The target is a PilZ domain-containing protein from Lysinibacillus.

Target sequence: MVFKRQEGFRFKFEEPVKMTFAIYEDGRVNNSQTAMADLLDVSPRGLKMYTEVDLGVNPPPLDLRFILDTREIRAYGEIIWSRPFASGKYYGVYFNNQGTLEDFIVEELKSRRKKEAAEAKMKKIDS

Starting antibody Fv, with its heavy (H:) and light (L:) chains each numbered sequentially: VH: QVQLVQSGAEVKKPGSSVKVSCKASGGTLSKYFVHWVRQAPGQGLEWMGGILVKLGLTDYNQRFKGRVTITADESTSTAYMELSSLRSEDTAVYYCARPPGPGFDPFVFAYWGQGTLVTVSS VL: DIVMTQTPLSLSVTPGQPASISCRSSQSLVDFKDSTDLHWYLQKPGQSPQLLIYFLSNRASGVPDRFSGSGSGTDFTLKISRVEAEDVGVYYCMQVYDLPLTFGQGTKLEIK

Predicted complex (target, then binder):
């Protein structure tokens, strides 16, 4: 969960969305090893994820990749909080690259919401 | 005993503003989330908002319609809550609170200040 | 906003007897991996609130083991196995599932 966000665009997923991330080491992305996480919520300014990867006391910045509707979103973020649960941790991530990223996230979330509303109406008609 | 020390009680007129401070004893708040919760006399608890001090990241209860501003001064390890356009129903005790440790989940309020009574009277 | 409803609003208990306080949310508070976004606080007379239980069932540091929390996605219970005089005060549940964070209206515990 990210503290600062634009009004009305924070989205919690009913079913977790798979995502990937890579860590920065000494200012460089380690592309040889990506990790999986479960995307739990997202806003234009950050996300909450769950992963079994322990990122330590001083977690590095992250290269994050996820799909909200149709297009892959790539974000650069820092972990601002963590909490252990089960065999992994919840992480709150704040996006450092705001500009066009915020608009891109908003566009994809709006398109996803329209799809979910249409699918819900179709299920109600079919049931 | 008290780890978060708040500023003293205040009496304010309707339409004015109040700024309550919350200082960590003997340390820094820089990696902490700090929250503000109020309690009107004889009433329950109401979350107002919070800040991540290090980054100045804030979130607010929209019930206050932009009347609340939460800030922090990292150099003095002090968080502030300012409530503007005061009304008589803003008479309450105002608490600051924080999580168990730096970088911990933002919404576990493990430590609380002693409270600051703000009285709004005409 | 998520509405938190506590019952009873007031409770009188003989020392040494158990107490049970209920809290109900207007929607599920279950997060991923079955984590439950519910905390309990005690406000003793004339004092600031203090954390008792976080994420449904975890006791805060220094909280006696006579306090326990349990529940489902919308129905939660705080239990005190043997009430002591120091347990007097107002108990609040709080949801941290969605913003704004909201509290129950409180349950006042008194000693008979």
């Amino acid at each position: 969960m990210v503290f600062k966000r634009q009004e009305g665009f924070r989205f919690k997923f009913e079913e977790p969305v798979k995502m990937t991330f890579a860590i920065y080491e000494d200012g460089r992305v380690n592309n040889s090893q990506t990790a999986m996480a479960d995307l739990l919520d997202v806003s234009p300014r950050g996300l909450k994820m769950y992963t079994e990867v322990d990122l330590g006391v001083n977690p590095p910045p992250l290269d994050l990749r996820f799909i909200l509707d149709t297009r892959e979103i790539r974000a650069y973020g820092e972990i601002i909080w963590s909490r252990p649960f089960a065999s992994g941790k919840y992480y709150g991530v704040y996006f450092n690259n705001q500009g066009t990223l915020e608009d891109f996230i908003v566009e994809e979330l709006k398109s996803r919401r329209k799809k979910e509303a249409a699918e819900a109406k179709m299920k109600k008609i079919d049931s | 005993q008290v780890q978060l020390v708040q500023s003293g009680a205040e009496v304010k007129k309707p339409g004015s503003s109040v700024k309550v401070s919350c200082k960590a004893s003997g340390g820094t708040l820089s990696k902490y989330f700090v929250h503000w919760v109020r309690q009107a006399p004889g009433q329950g608890l109401e979350w107002m908002g919070g800040i991540l001090v290090k980054l100045g990241l804030t979130d607010y209860n929209q019930r206050f319609k932009g009347r609340v501003t939460i800030t922090a001064d990292e150099s003095t390890s002090t968080a502030y809550m300012e409530l503007s356009s005061l009304r008589s129903e803003d008479t309450a005790v105002y608490y600051c609170a924080r999580p168990p440790g730096p970088g911990f989940d933002p919404f576990v309020f493990a430590y609380w200040g002693q409270g600051t009574l703000v009285t709004v009277s005409s | 906003d998520i509405v938190m409803t506590q019952t009873p609003l007031s409770l009188s208990v003989t020392p040494g007897q158990p107490a049970s306080i209920s809290c109900r949310s207007s929607q599920s508070l279950v997060d991923f991996k079955d984590s439950t976004d519910l905390h309990w606080y005690l406000q003793k007379p004339g004092q600031s609130p203090q954390l008792l239980i976080y994420f449904l069932s975890n006791r805060a540091s220094g909280v006696p083991d006579r306090f326990s929390g349990s529940g489902s996605g919308t129905d939660f219970t705080l239990k005190i196995s043997r009430v002591e005089a120091e347990d007097v005060g107002v108990y609040y549940c709080m949801q941290v599932y969605d913003l704004p964070l909201t509290f129950g209206q409180g349950t006042k515990l008194e000693i008979k």

All structures and effects on binding described here are predicted by computation, not measured in a laboratory.

The first mutant changes H:phenylalanine 104 to serine, in CDR-H3, and is predicted to destabilize the complex. H:Phe104 only grazes the target's Trp81 and Ser82. The serine forms a backbone hydrogen bond with the target's Lys48, but the whole antibody sits differently on the target, so the loss may reflect that rearrangement more than any single contact. The starting design remains the current lead.

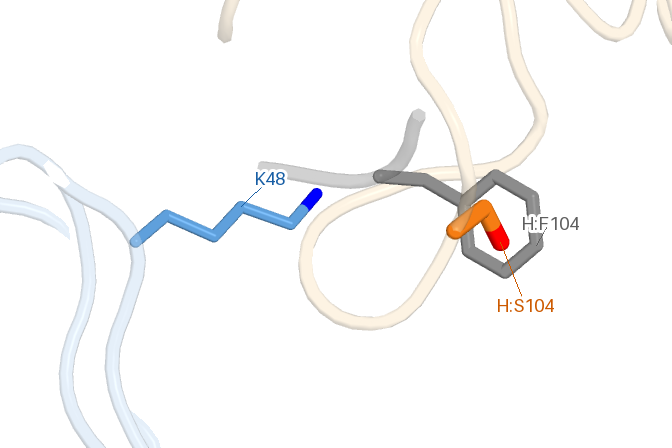
H:phenylalanine 104 (gray) to serine (orange) near target Lys48 (blue), with the old binder superimposed on the new pose. These views use one predicted model apiece and draw its polar contacts as dashes; a bond that most other predictions lack is treated as absent in the text.

Two edits in CDR-L3, L:tyrosine 97 to glutamate and L:aspartate 98 to asparagine, are together predicted to destabilize the complex. L:Tyr97 lies against the target's Lys12 and shares a backbone hydrogen bond with it. Glutamate might seem a natural partner for lysine, yet it finds no lasting contact. Position 98, previously free of the target, just brushes its Pro84 as the antibody adopts a different pose. Losing the hold on Lys12 is a plausible cause, though the two effects cannot be separated. Neither edit is kept.

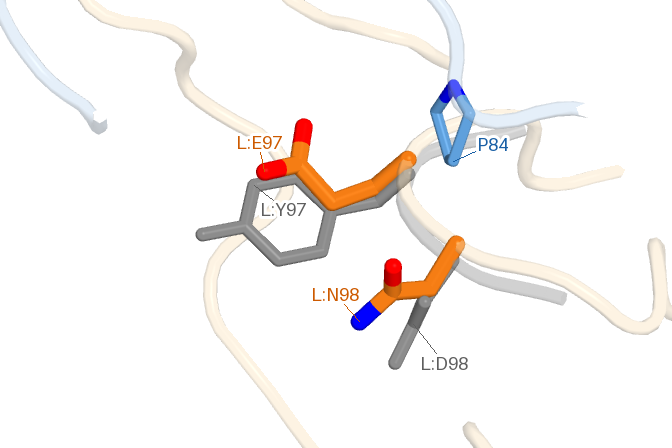
L:tyrosine 97 to glutamate and L:aspartate 98 to asparagine, with target Pro84 and the old binder superimposed on the new pose.

Changing H:leucine 52 to phenylalanine, in CDR-H2, is predicted to stabilize the complex. Both side chains rest against the target's Ile80, and in the mutant H:Phe33 of CDR-H1 reaches Ile80 too. A broad ring may fit this hydrophobic spot better in the present pose, although the contacts alone do not establish that. This mutant becomes the current lead.

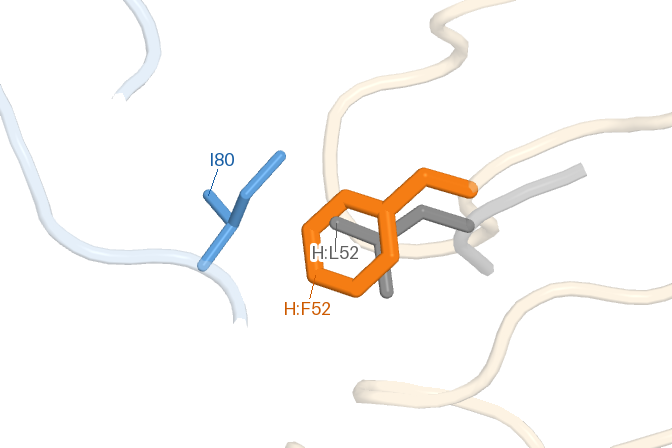
H:leucine 52 to phenylalanine beside target Ile80.

The next mutant combines H:phenylalanine 104 to serine with L:aspartate 34 to glycine, in CDR-L1. The pair is predicted to stabilize the complex. Local contacts explain little: before and after, H:104 skims the target's Trp81 and Ser82, and L:34 skims its Phe85. The pose shifts, however. L:Asp31 trades a salt bridge with the target's Lys48 for packing against Leu40 and Tyr90 and a hydrogen bond to Tyr90, while H:Phe33 leaves Ile80 and L:Phe32 leaves Tyr50.

Glycine's flexibility may help CDR-L1 settle, but it is not tested alone, and the serine that was unfavorable in the starting design may act differently here. Both edits join H:Phe52 in the current lead.

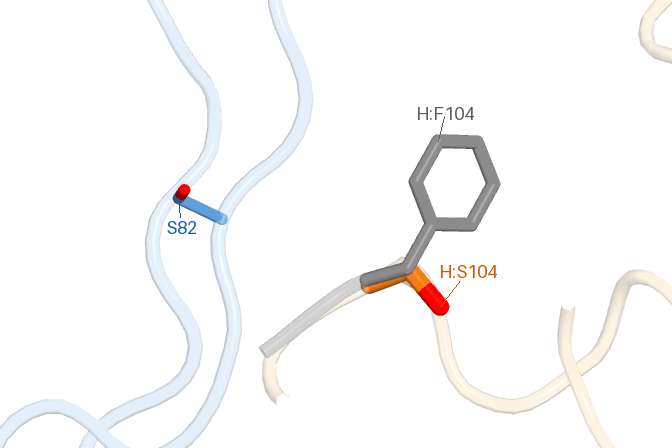
H:phenylalanine 104 to serine beside target Ser82.

Editing H:phenylalanine 52 to tyrosine leaves the predicted stability essentially unchanged. Either ring lies against the target's Ile80, and the added hydroxyl gains no partner across the interface. The current lead keeps phenylalanine.

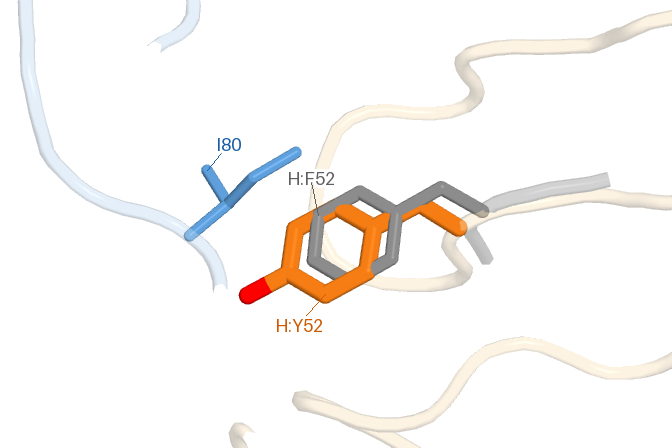
H:phenylalanine 52 to tyrosine, shown with target Ile80.

In CDR-L1, L:aspartate 31 to tyrosine is paired with L:lysine 33 to methionine, a combination predicted to destabilize the complex. The tyrosine keeps the packing against the target's Leu40 and Tyr90, extends to Lys12 and Lys48, and hydrogen bonds to Asp41 instead of Tyr90. The methionine covers the target's Asp38, Tyr50 and Tyr90, as the lysine does, and adds Phe85, but it cannot reproduce the lysine's salt bridge with Asp38. Elsewhere, L:Phe32 gains a backbone hydrogen bond to Tyr90 and L:Asp98 loses touch with Lys12. The wider packing apparently fails to repay the loss of the charged side chains, although neither edit can be blamed alone. Both are dropped.

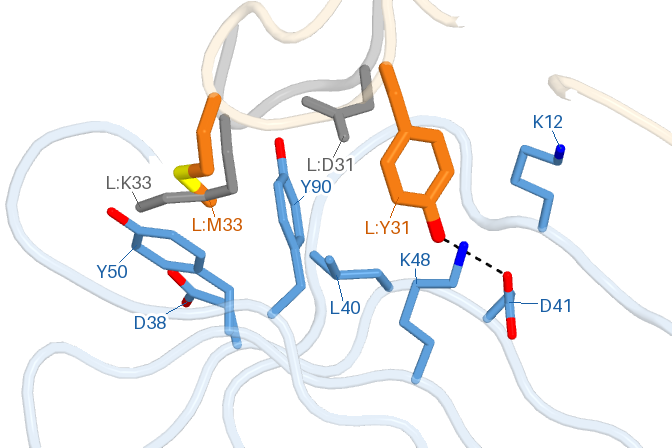
L:aspartate 31 to tyrosine and L:lysine 33 to methionine among target Lys12, Asp38, Leu40, Asp41, Lys48, Tyr50 and Tyr90.

Another mutant joins H:phenylalanine 52 to tyrosine with L:leucine 99 to tyrosine, in CDR-L3. The complex is predicted to be about as stable as before. H:Tyr52 again meets the target's Ile80, as does H:Phe33, and L:Tyr99 lies against the target's Arg10, which the leucine scarcely reaches. These added contacts bring no evident benefit, and the current lead stands.

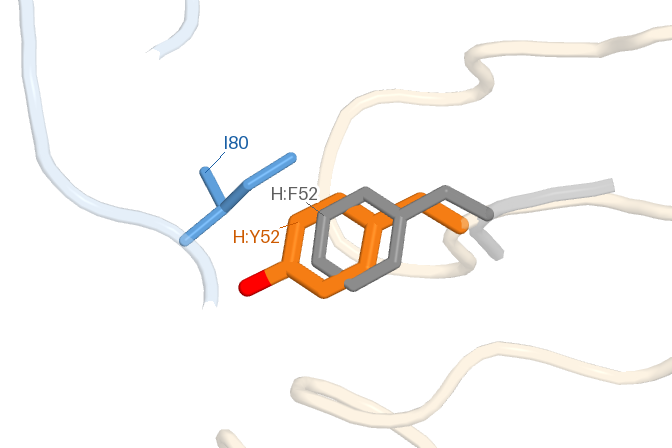
H:phenylalanine 52 to tyrosine in the double mutant, next to target Ile80.

Shortening H:leucine 57 to valine, in CDR-H2, is predicted to be neutral. The smaller hydrophobic side chain still reaches the target's Tyr94, which suggests that this contact does not need the full length of leucine. The edit is not carried forward.

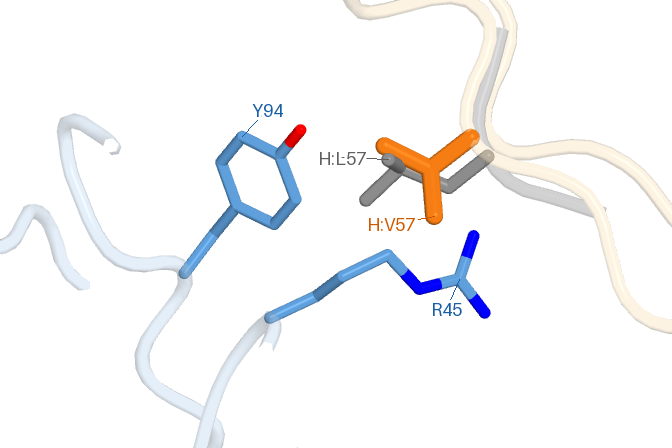
H:leucine 57 to valine near target Arg45 and Tyr94.

With H:phenylalanine 52 to glutamine, predicted stability again holds level. Glutamine gives up the packing against Ile80 and has no persistent contact with the target, while H:Leu57 picks up the target's Arg45. That new contact may compensate, or the ring may matter less since the pose shifted. H:Phe52 stays, but an edit that helped in one background evidently need not be essential in the next.

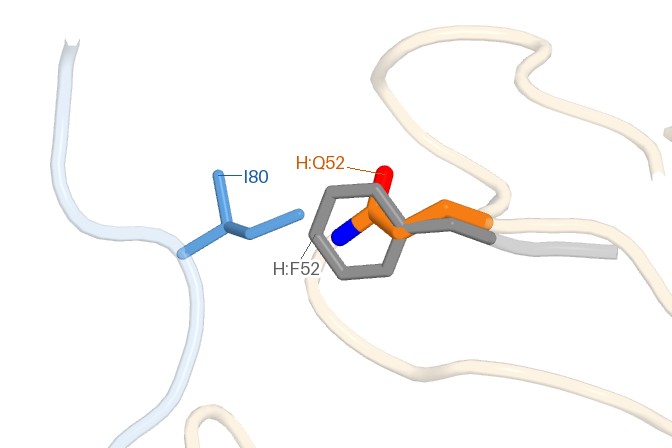
H:phenylalanine 52 to glutamine, shown with target Ile80.

Enlarging H:leucine 57 to tyrosine is predicted neither to stabilize nor to destabilize the complex appreciably. The ring keeps the contact with the target's Tyr94 and adds Arg45. H:Phe33 also gains Ile80 and Tyr94, and H:Phe52 gains Tyr94. The contacts do not explain why so much packing yields so little. Leucine, valine and tyrosine all serve at position 57, and leucine is retained.

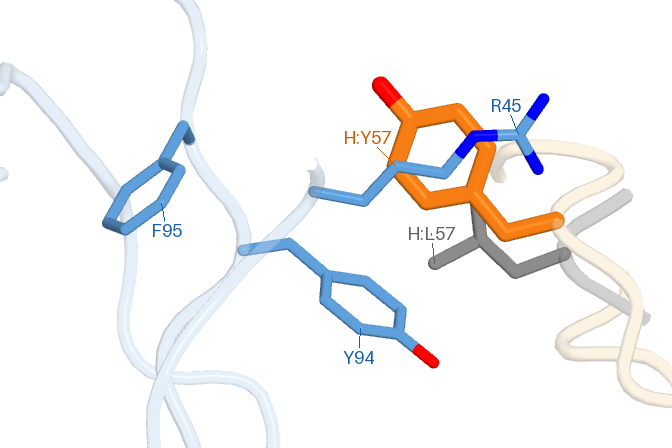
H:leucine 57 to tyrosine near target Arg45, Tyr94 and Phe95.

In CDR-H3, H:aspartate 105 to tryptophan is predicted to destabilize the complex. The aspartate lies against the target's Arg83 and forms a salt bridge with it. Tryptophan still touches Arg83 and also reaches Trp81, but it offers no negative charge. In the light chain, L:Asp31 loses its packing against the target's Leu40, and L:Ser35 its packing against Tyr90. The missing salt bridge is the likeliest cause, perhaps compounded by the bulky ring disturbing the fit of CDR-L1. The current lead keeps aspartate.

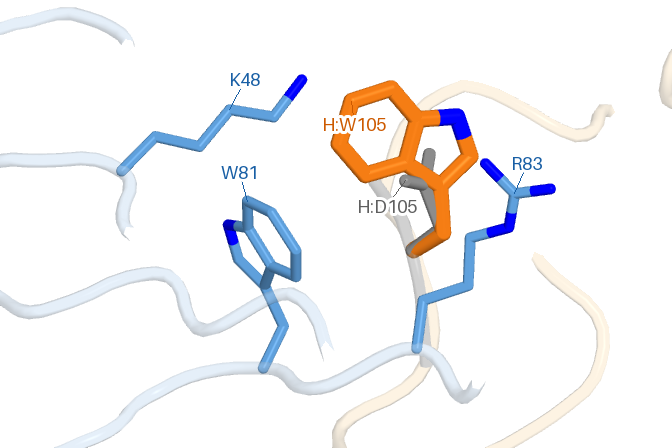
H:aspartate 105 to tryptophan among target Lys48, Trp81 and Arg83.

In the same loop, H:glycine 103 to glutamate makes little difference to predicted stability. The glycine's hydrogen bond to the target's Ser82 runs from backbone to backbone and survives the edit, while the new side chain leans against Ile80. The main chain therefore seems to supply what matters here. The edit is not adopted.

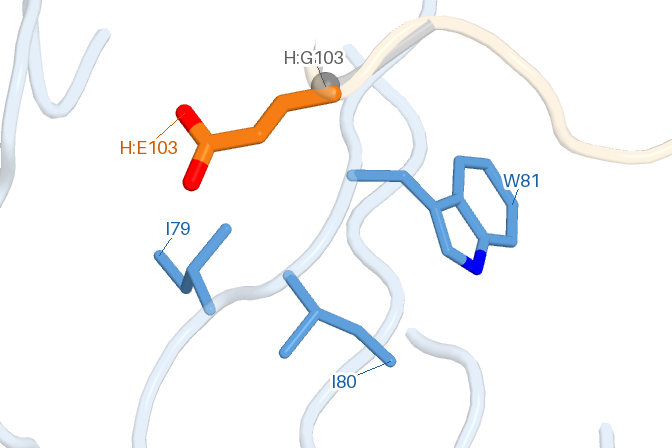
H:glycine 103 to glutamate alongside target Ile79, Ile80 and Trp81.

A light-chain mutant carries L:aspartate 37 to glutamate, in CDR-L1, and L:aspartate 98 to histidine, in CDR-L3. Its predicted stability roughly matches that of the current lead. L:Asp37 hardly reaches the target's Arg83, whereas the longer glutamate forms a salt bridge with it. Histidine rests against the target's Lys12 just as L:Asp98 does. Because Arg83 already pairs with H:Asp105, another acidic partner may add little, though the two edits could also offset each other. Neither is kept.

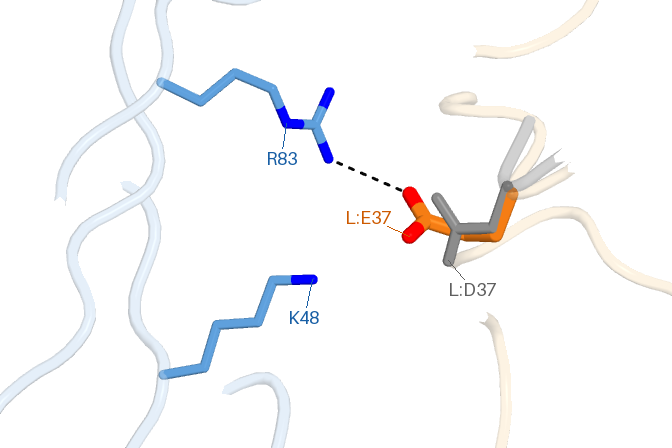
L:aspartate 37 to glutamate near target Lys48 and Arg83.

Together, H:proline 106 to isoleucine, in CDR-H3, and L:lysine 33 to histidine are predicted to destabilize the complex. Isoleucine keeps the proline's contact with the target's Trp81, which H:Asp105 now touches and H:Phe33 no longer does. Histidine packs against the target's Asp38, Leu40 and Tyr50, but gives up Tyr90 and replaces the salt bridge to Asp38 with a hydrogen bond. L:Asp31 also loses Leu40. Histidine is mostly uncharged at neutral pH, so the result echoes the methionine mutant, although losing proline's restraint on the loop could also contribute. The current lead is unchanged.

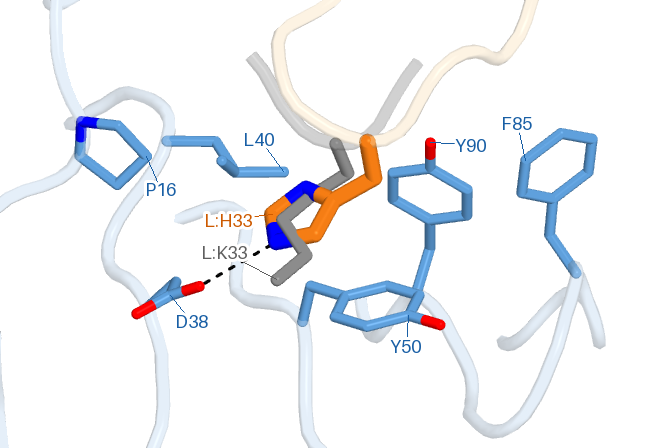
L:lysine 33 to histidine among target Pro16, Asp38, Leu40, Tyr50, Phe85 and Tyr90.

Changing H:serine 104 to glutamate has no clear effect on predicted stability. Both residues make only glancing contact with the target's Trp81 and Ser82, and the added charge finds no partner on the target. Serine remains.

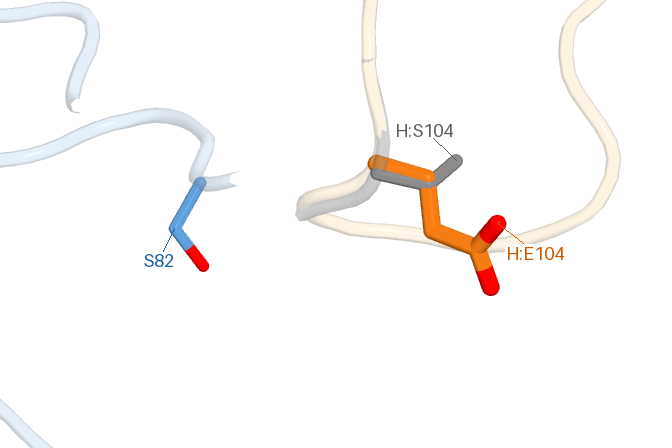
H:serine 104 to glutamate beside target Ser82.

In CDR-H2, H:leucine 55 to tryptophan is predicted to leave the complex about equally stable. Tryptophan preserves the contact with the target's Tyr94, and both packs against and hydrogen bonds to Glu78. H:Lys54 gains a salt bridge with that glutamate, while H:Leu57 and L:Leu99 reach the target's Arg45 and Arg10, respectively. Meanwhile, L:Asp31 loses Leu40 and L:Phe32 loses Phe13, so losses in CDR-L1 may cancel the gains. The edit is set aside.

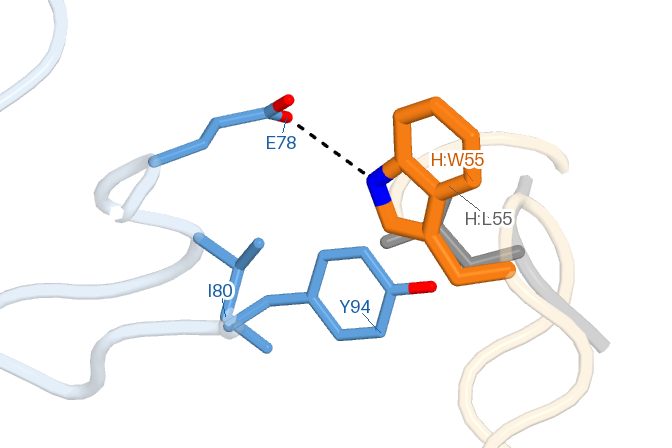
H:leucine 55 to tryptophan near target Glu78, Ile80 and Tyr94.

The best design overall carries three edits: H:leucine 52 to phenylalanine, H:phenylalanine 104 to serine and L:aspartate 34 to glycine. Together they are predicted to stabilize the complex greatly relative to the starting design, and the interface is modelled with confidence.

Final sequence: VH: QVQLVQSGAEVKKPGSSVKVSCKASGGTLSKYFVHWVRQAPGQGLEWMGGIFVKLGLTDYNQRFKGRVTITADESTSTAYMELSSLRSEDTAVYYCARPPGPGSDPFVFAYWGQGTLVTVSS VL: DIVMTQTPLSLSVTPGQPASISCRSSQSLVDFKGSTDLHWYLQKPGQSPQLLIYFLSNRASGVPDRFSGSGSGTDFTLKISRVEAEDVGVYYCMQVYDLPLTFGQGTKLEIK

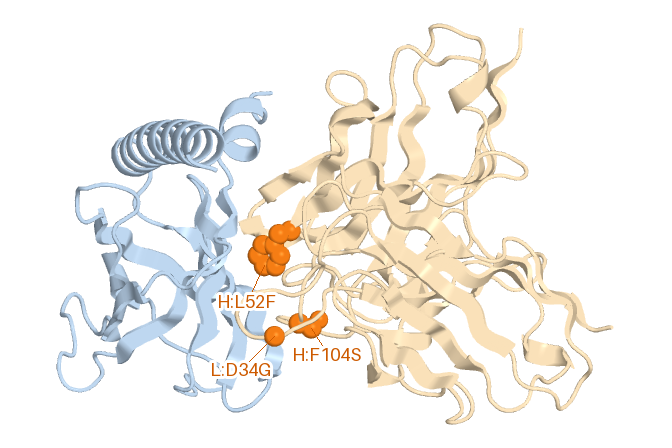
The whole final complex, with the target in pale blue, the binder in pale orange and the side chains that differ from the start as orange spheres.

Against this target, the predictions favor a binder with well-placed charges surrounded by packing. The clearest case is an acidic residue at H:105 facing the target's Arg83, which also takes a hydrogen bond from L:Ser35 and lies against L:Phe55. Lysine at L:33, facing the target's Asp38, appears preferred too, though that evidence comes from double mutants. Beside it, L:Asp31 hydrogen bonds to the target's Tyr90, and the ring of L:Phe32 covers a patch that includes Phe13, Pro16 and Leu40. L:Tyr97 holds the target's Lys12, H:Phe33 and H:Pro106 meet its Trp81, and the backbone of H:103 pairs with its Ser82. H:Asp59 forms salt bridges with the target's Arg10 and Arg45, although no mutant tests their worth. Serine at H:104 and glycine at L:34 are favored as a pair, with glutamate equally acceptable at H:104.

The surface around the target's Ile80 and Tyr94 is more permissive. Phenylalanine is favored over leucine at H:52 in the starting background, yet tyrosine and glutamine match it in the final one, and H:55 and H:57 accept both aliphatic and aromatic side chains. The predictions argue against trading the salt bridges to Arg83 or Asp38 for uncharged bulk, against disrupting the CDR-L3 contact with Lys12, and against assuming that more contacts make a more stable complex.